# A nanobody interface on a phage tail protein

A lysine on one strand of the target, a phage tail protein from Eubacteriales, meets the starting nanobody's CDR3 loop through both a salt bridge and hydrogen bonds to the loop's backbone. All structures and binding effects described here are inferred by computation, not observed in experiments.

Target sequence: MYGRQNTEIVPGYLSYARGVGGHSPGWHRIAKIKGKFTEYSCVISVKRIWNRSAPEYQKIQFLSAYSARKFISLEAISASHIWTKIRETYDETEDCSYMEIYQNASSENWWLIIIENAIGAYEGSDWKAIPPELTQETLSGVTVLASLDLPANNPD

Starting nanobody: QVQLQESGGGLVQAGGSLRLSCAASAADLSTFNVGWYRQAPGKERAAAAAAFANGATLAADSVKGRFTISRDNAKNTVYLQMNSLKPEDTAVYYCAADDVTKIWGFYWGQGTQVTVSS

Residues are numbered sequentially along each chain, not by an antibody scheme, and the lysine is target Lys70. Nearby, binder Asn33 and Tyr37 hydrogen-bond to target Ser67, while CDR2 extends from target Lys36 and Phe37 to the strand carrying Val144 and Leu145. Each candidate is made from the running best and compared with it.

## The loops around target Ser67 and Lys70

The first candidate, Ala53Pro + Lys102Glu, has much lower predicted affinity than the starting design. Binder Ala53 has no lasting target contact, whereas the backbone of Lys102 hydrogen-bonds to target Lys70. The mutant cannot be placed reliably on the target. Proline may distort CDR2, or the charge reversal may disturb CDR3, but the pair does not separate these effects.

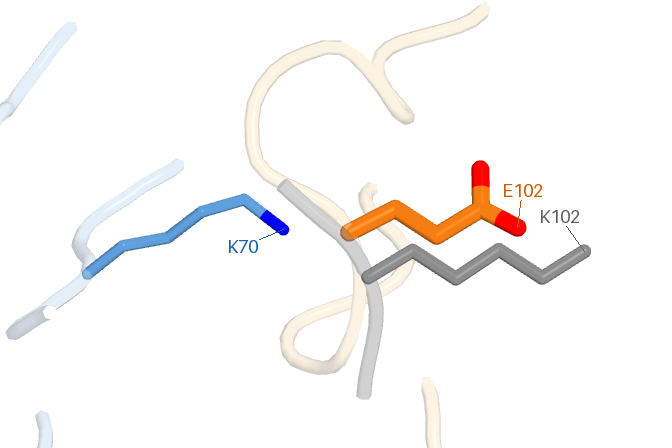
Lys102Glu is overlaid on the earlier pose, with the old side chain in gray, the new one in orange and target Lys70 in blue. Only one of the repeated predictions is pictured each time, with dashes for its possible hydrogen bonds; the text follows the consensus of the predictions, so the two can differ.

Asn33Thr, in CDR1, lowers predicted affinity. Asparagine hydrogen-bonds to the backbone of target Ser67, while threonine only rests against that residue. The shorter side chain probably cannot bring its polar group within reach of the backbone.

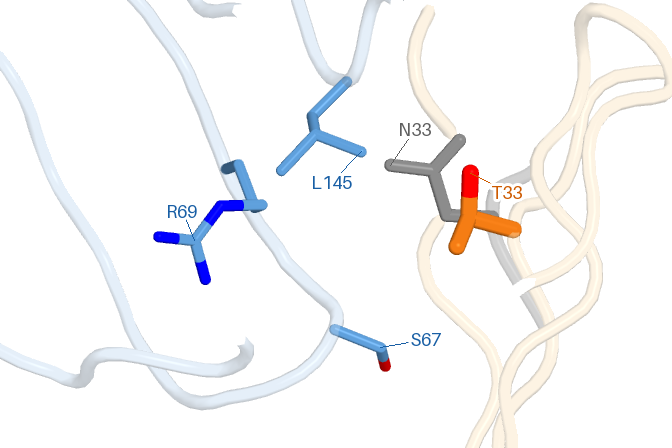
Asn33Thr is shown with target Ser67, Arg69 and Leu145.

With Asp99Ser + Ile103Arg, predicted affinity is far lower. In the running best, the backbone of binder Asp99 bonds to target Lys70, and binder Ile103 lies against target Ile72. No dependable complex emerges for the mutant. Arginine would put positive charge at a hydrophobic contact near a lysine, although losing the aspartate could matter as much.

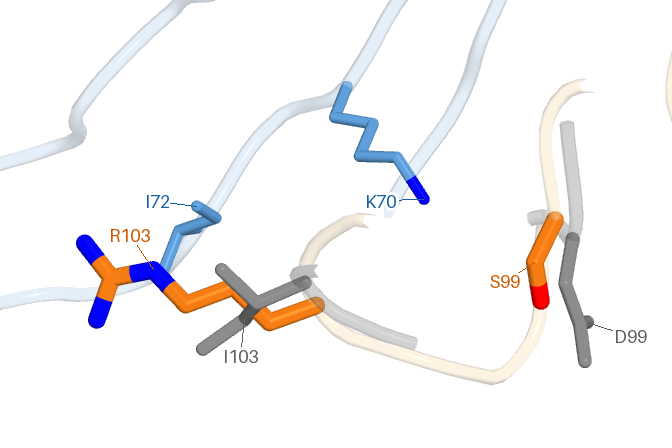
Asp99Ser + Ile103Arg is overlaid on the earlier pose beside target Lys70 and Ile72.

Gly35Leu also gives much lower predicted affinity. This CDR1 glycine only grazes target Ser67, and with leucine the binding mode becomes uncertain. There may be no room for a bulky side chain here.

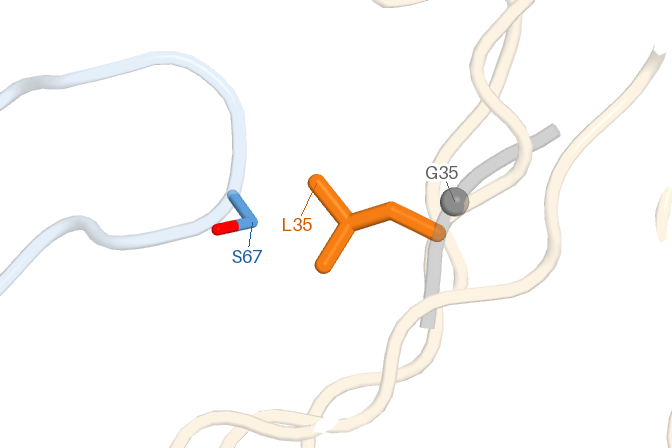
Gly35Leu appears next to target Ser67.

## CDR2 and the surface around target Phe37

Leu58Ile + Ala59Val yields higher predicted affinity and becomes the running best. Binder Leu58 touches target Lys36, Phe37, Tyr90 and Leu145, of which isoleucine keeps Lys36 and Phe37. Position 59 retains its backbone hydrogen bond to target Lys36, and binder Phe52 gains contact with target Arg69. Both new residues are beta-branched and may steady an extended backbone, but neither can be credited alone.

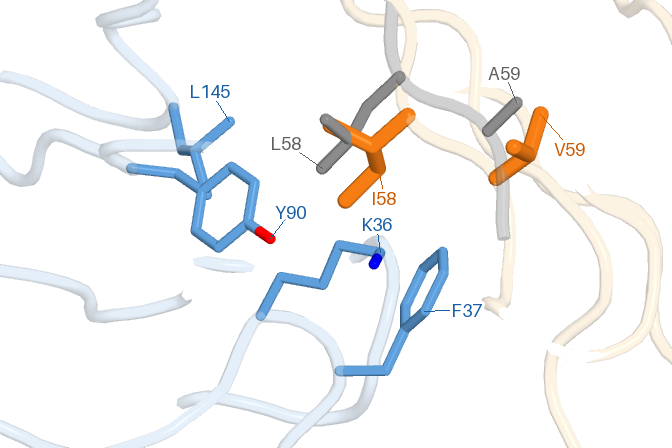
Leu58Ile + Ala59Val is shown with target Lys36, Phe37, Tyr90 and Leu145.

For Ala50Tyr, predicted affinity is far lower than for the new running best. The alanine methyl group sits against target Phe37 and Ser67, whereas the tyrosine variant finds no convincing fit. An aromatic ring probably overfills the space.

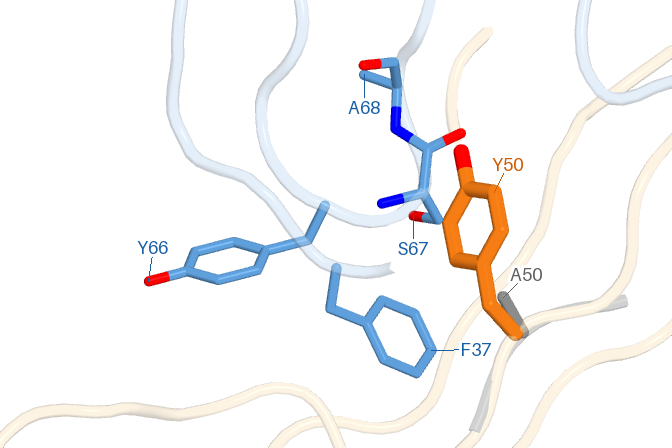
Ala50Tyr is superimposed on the earlier pose with target Phe37, Tyr66, Ser67 and Ala68.

## The target strands bearing Lys70 and Val144

Asp99Thr sharply lowers predicted affinity. The aspartate bonds to target Lys70 through its backbone, which threonine could also do, yet the mutant has no well-defined position on the target. The contacts do not explain this result; the aspartate side chain may help shape CDR3.

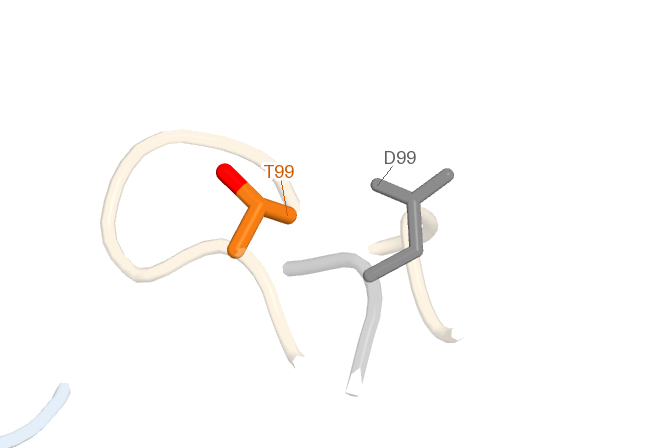
Asp99Thr is shown with no target residue close enough to draw.

Predicted affinity is likewise much lower with Asn54Lys. This CDR2 asparagine hydrogen-bonds to the backbone of target Val144, and the lysine variant gives no trustworthy complex. A long, charged side chain may be ill suited to this largely nonpolar stretch of strand.

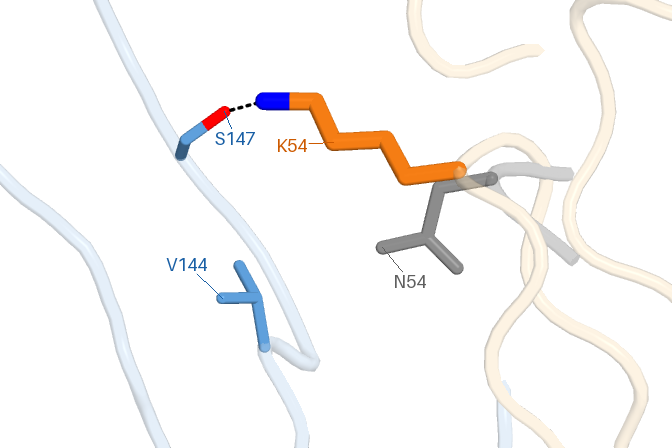
Asn54Lys is shown with target Val144 and Ser147.

Ile103His leaves predicted affinity far lower. Histidine still touches target Ile72, but the backbone hydrogen bond that isoleucine makes to target Lys70 in the running best is gone. The flat, more polar ring may match Ile72 less well and shift the loop, illustrating how a side chain can affect a backbone contact.

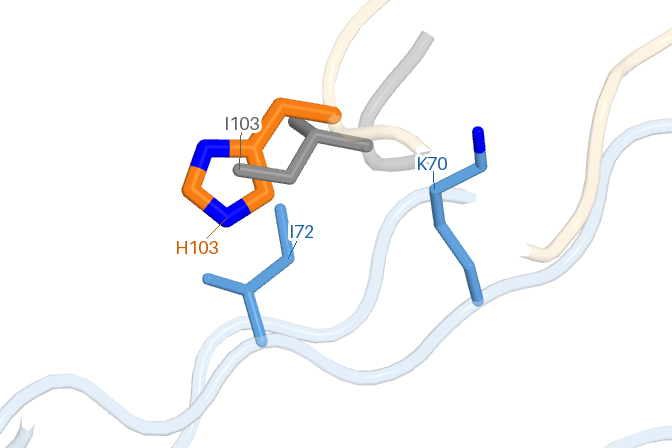
Ile103His appears beside target Lys70 and Ile72.

The CDR3 candidate Lys102Glu + Gly105Gln has much lower predicted affinity. Before mutation, the backbone at 102 bonds to target Lys70 and binder Gly105 brushes the same residue; afterward, the nanobody's placement is unresolved. Glu102 is shared with the first candidate, which casts suspicion on it, but glutamine could also crowd a turn that needs glycine.

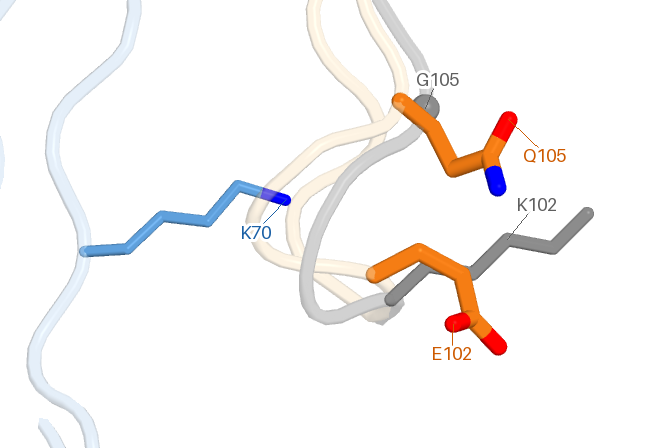
Lys102Glu + Gly105Gln is overlaid on the earlier pose near target Lys70.

Ala56Gly gives higher predicted affinity and is carried forward. Both alanine and glycine make only glancing contact with target Thr143 and Val144, so the differences lie elsewhere. Binder Asn54 now packs against target Val144, and binder Ile58 against target Thr143. Binder Ala47 loses contact with target Tyr66, and binder Asp61 is no longer near the like-charged target Asp95. Glycine's small size or flexibility may let CDR2 settle closer to the strand.

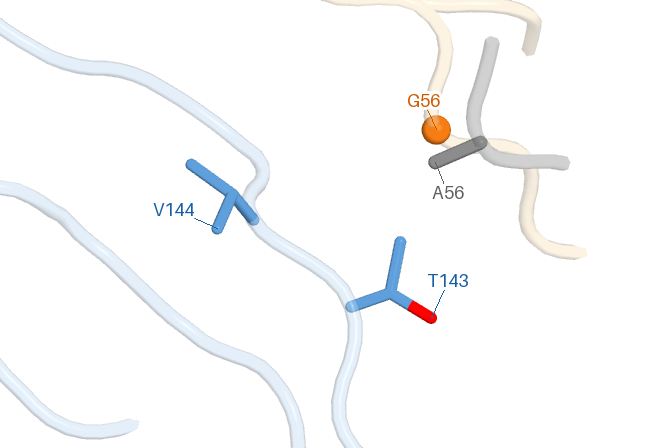
Ala56Gly is shown with target Thr143 and Val144.

## Target Ser67 to Lys70 and the neighboring Leu145

With Asn33Val, predicted affinity is much lower. Valine has no side-chain group to replace the asparagine's hydrogen bond to the backbone of target Ser67, and no clear binding mode results. Together with the threonine result, this suggests that position 33 needs a polar group with sufficient reach, and perhaps no beta branch.

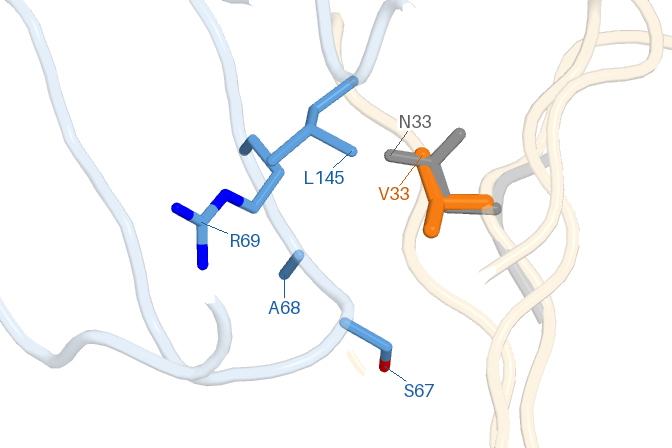
Asn33Val is superimposed on the earlier pose with target Ser67, Ala68, Arg69 and Leu145.

Gly56Leu + Asp98Glu lowers predicted affinity by a wide margin. Binder Asp98 rests on target Ala68 and forms the salt bridge with Lys70, while binder Gly56 skims target Thr143 and Val144. The mutant's contacts cannot be assigned with confidence. Glutamate keeps the charge but may overshoot its partner, and leucine adds bulk where removing a methyl group helps. Either could be responsible.

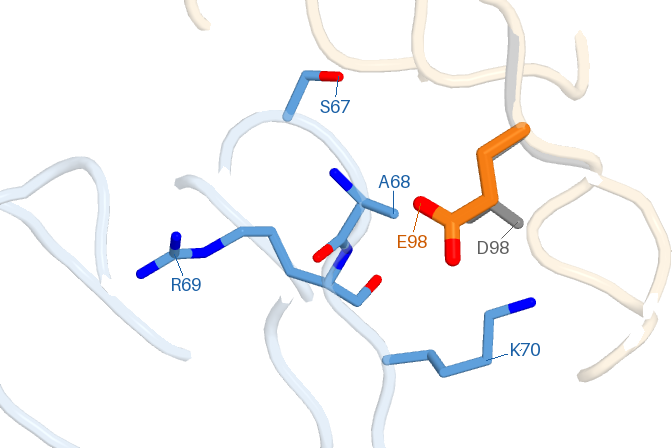
Asp98Glu is overlaid on the earlier pose with target Ser67, Ala68, Arg69 and Lys70.

Predicted affinity is higher for Asn54Val + Lys102Gln, which becomes the running best. Position 54 gives up its hydrogen bond to target Val144 but extends its packing from Val144 to Leu145 and Ala146. A compact hydrophobic group plausibly suits this strand in a way that lysine does not. Binder Gln102 keeps the backbone bond to target Lys70 while removing a nearby positive charge, which may ease repulsion.

Elsewhere, binder Asn33 switches its hydrogen bond from the backbone of target Ser67 to that of Arg69, where binder Asp98 also gains a bond. Binder Ile58 loses contact with target Thr143 and with Leu145, a contact that varies among the earlier designs. The gain belongs to the pair, since neither mutation is tested alone.

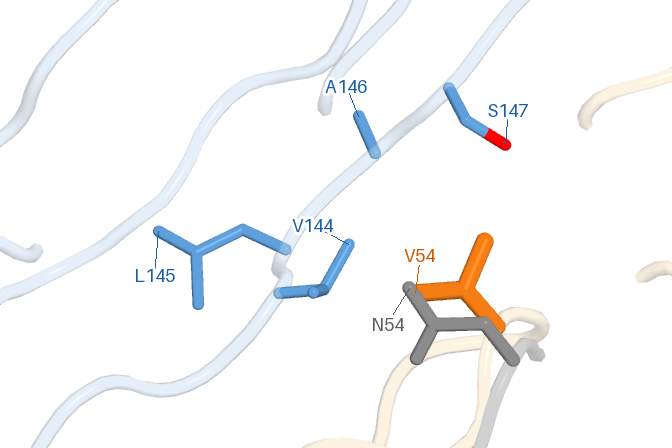
Asn54Val is shown with target Val144, Leu145, Ala146 and Ser147.

Asn33Ile + Val59Tyr has far lower predicted affinity. Isoleucine cannot reproduce the asparagine's bond to the backbone of target Arg69, and tyrosine adds bulk where the binder backbone bonds to target Lys36. The resulting complex is poorly defined. The earlier mutations at position 33 make isoleucine a likely cause, without clearing tyrosine.

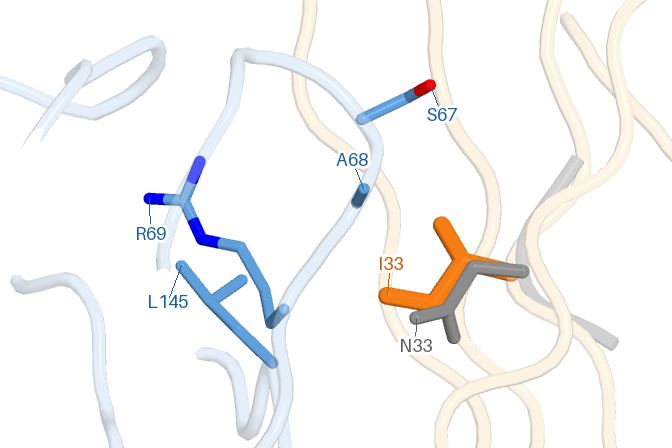
Asn33Ile is superimposed on the earlier pose beside target Ser67, Ala68, Arg69 and Leu145.

For Gly56Pro + Asp98Leu, predicted affinity is much lower. Leucine removes the carboxylate at a position that pairs with target Lys70 and bonds to the Arg69 backbone. Proline restricts the binder backbone beside target Thr143 and Val144. No reliable arrangement is found, and both changes may contribute.

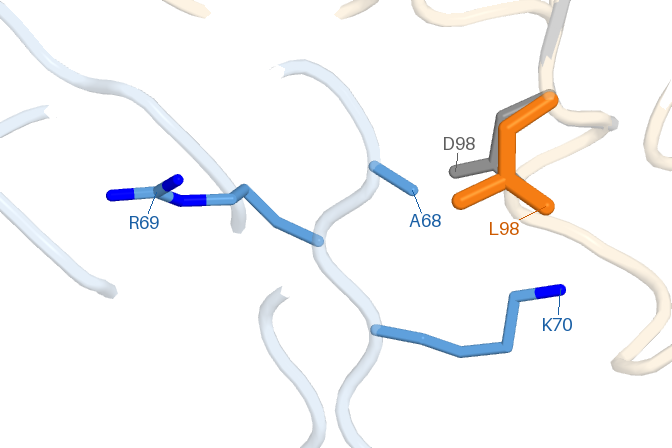
Asp98Leu is overlaid on the earlier pose with target Ala68, Arg69 and Lys70.

Phe52Val + Asp99Glu greatly lowers predicted affinity. Binder Phe52 spans target Ser67, Arg69 and Leu145, and the backbone of binder Asp99 bonds to target Lys70. The mutant has no settled orientation on the target. Valine is probably too small to replace the ring, but Asp99Thr shows that a change at 99 can be costly by itself.

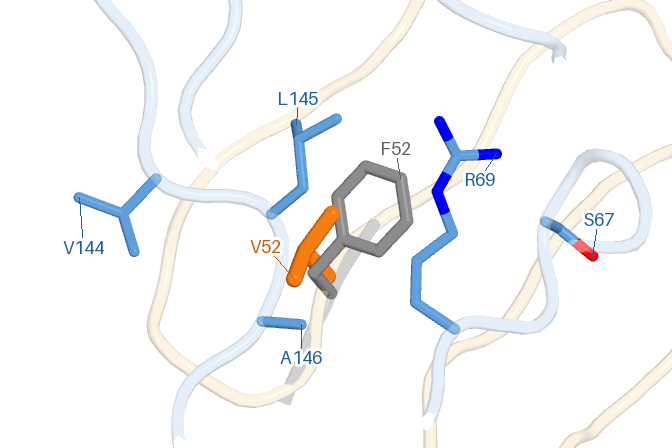
Phe52Val is overlaid on the earlier pose with target Ser67, Arg69, Val144, Leu145 and Ala146.

## The whole interface

The best design overall carries Asn54Val + Ala56Gly + Leu58Ile + Ala59Val + Lys102Gln. Its predicted affinity is far higher than that of the starting nanobody, and its interface is modelled with confidence.

Final nanobody: QVQLQESGGGLVQAGGSLRLSCAASAADLSTFNVGWYRQAPGKERAAAAAAFAVGGTIVADSVKGRFTISRDNAKNTVYLQMNSLKPEDTAVYYCAADDVTQIWGFYWGQGTQVTVSS

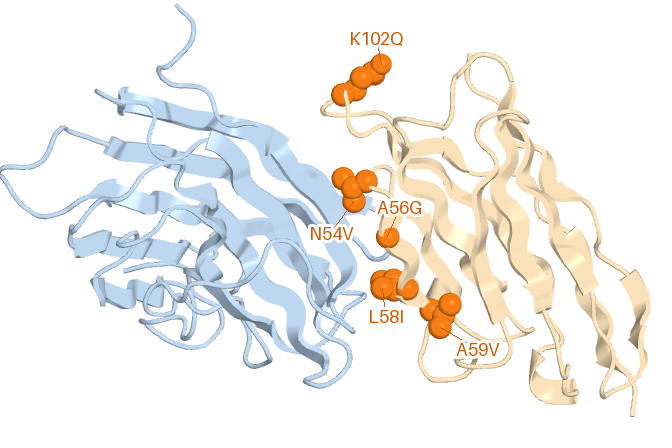
The final complex is shown with the target in pale blue, the binder in pale orange and the side chains that differ from the start as orange spheres.

The predictions favor a binder that matches target Ser67 to Lys70 with well-placed polar groups. Binder Asn33 and Asp98 bond to the target backbone, Asp98 pairs with Lys70, and the CDR3 backbone at 99, 102 and 103 holds that same lysine. Aspartate at 99 and isoleucine at 103 are preferred over the replacements tried, and neutral glutamine is accommodated at 102. Binder Tyr37 and Phe106 add aromatic contacts along target Tyr66 to Ala68, and binder Asp61 pairs with target Lys36, though none of these is varied.

Along target Phe37 and Val144 to Ala146, the predictions favor a closely fitting, mostly nonpolar CDR2. That means small residues at 50 and 56 and, on the weaker evidence of paired mutations, an aromatic ring at 52 and beta-branched hydrophobic residues at 54, 58 and 59.

The clearest changes to avoid, according to the predictions, are bulk at binder positions 35 and 50, beta-branched replacements for Asn33, lysine at 54, threonine at 99 and histidine at 103. Glutamate at 102 and replacements for Asp98 also appear unfavorable, although each is seen only alongside another mutation.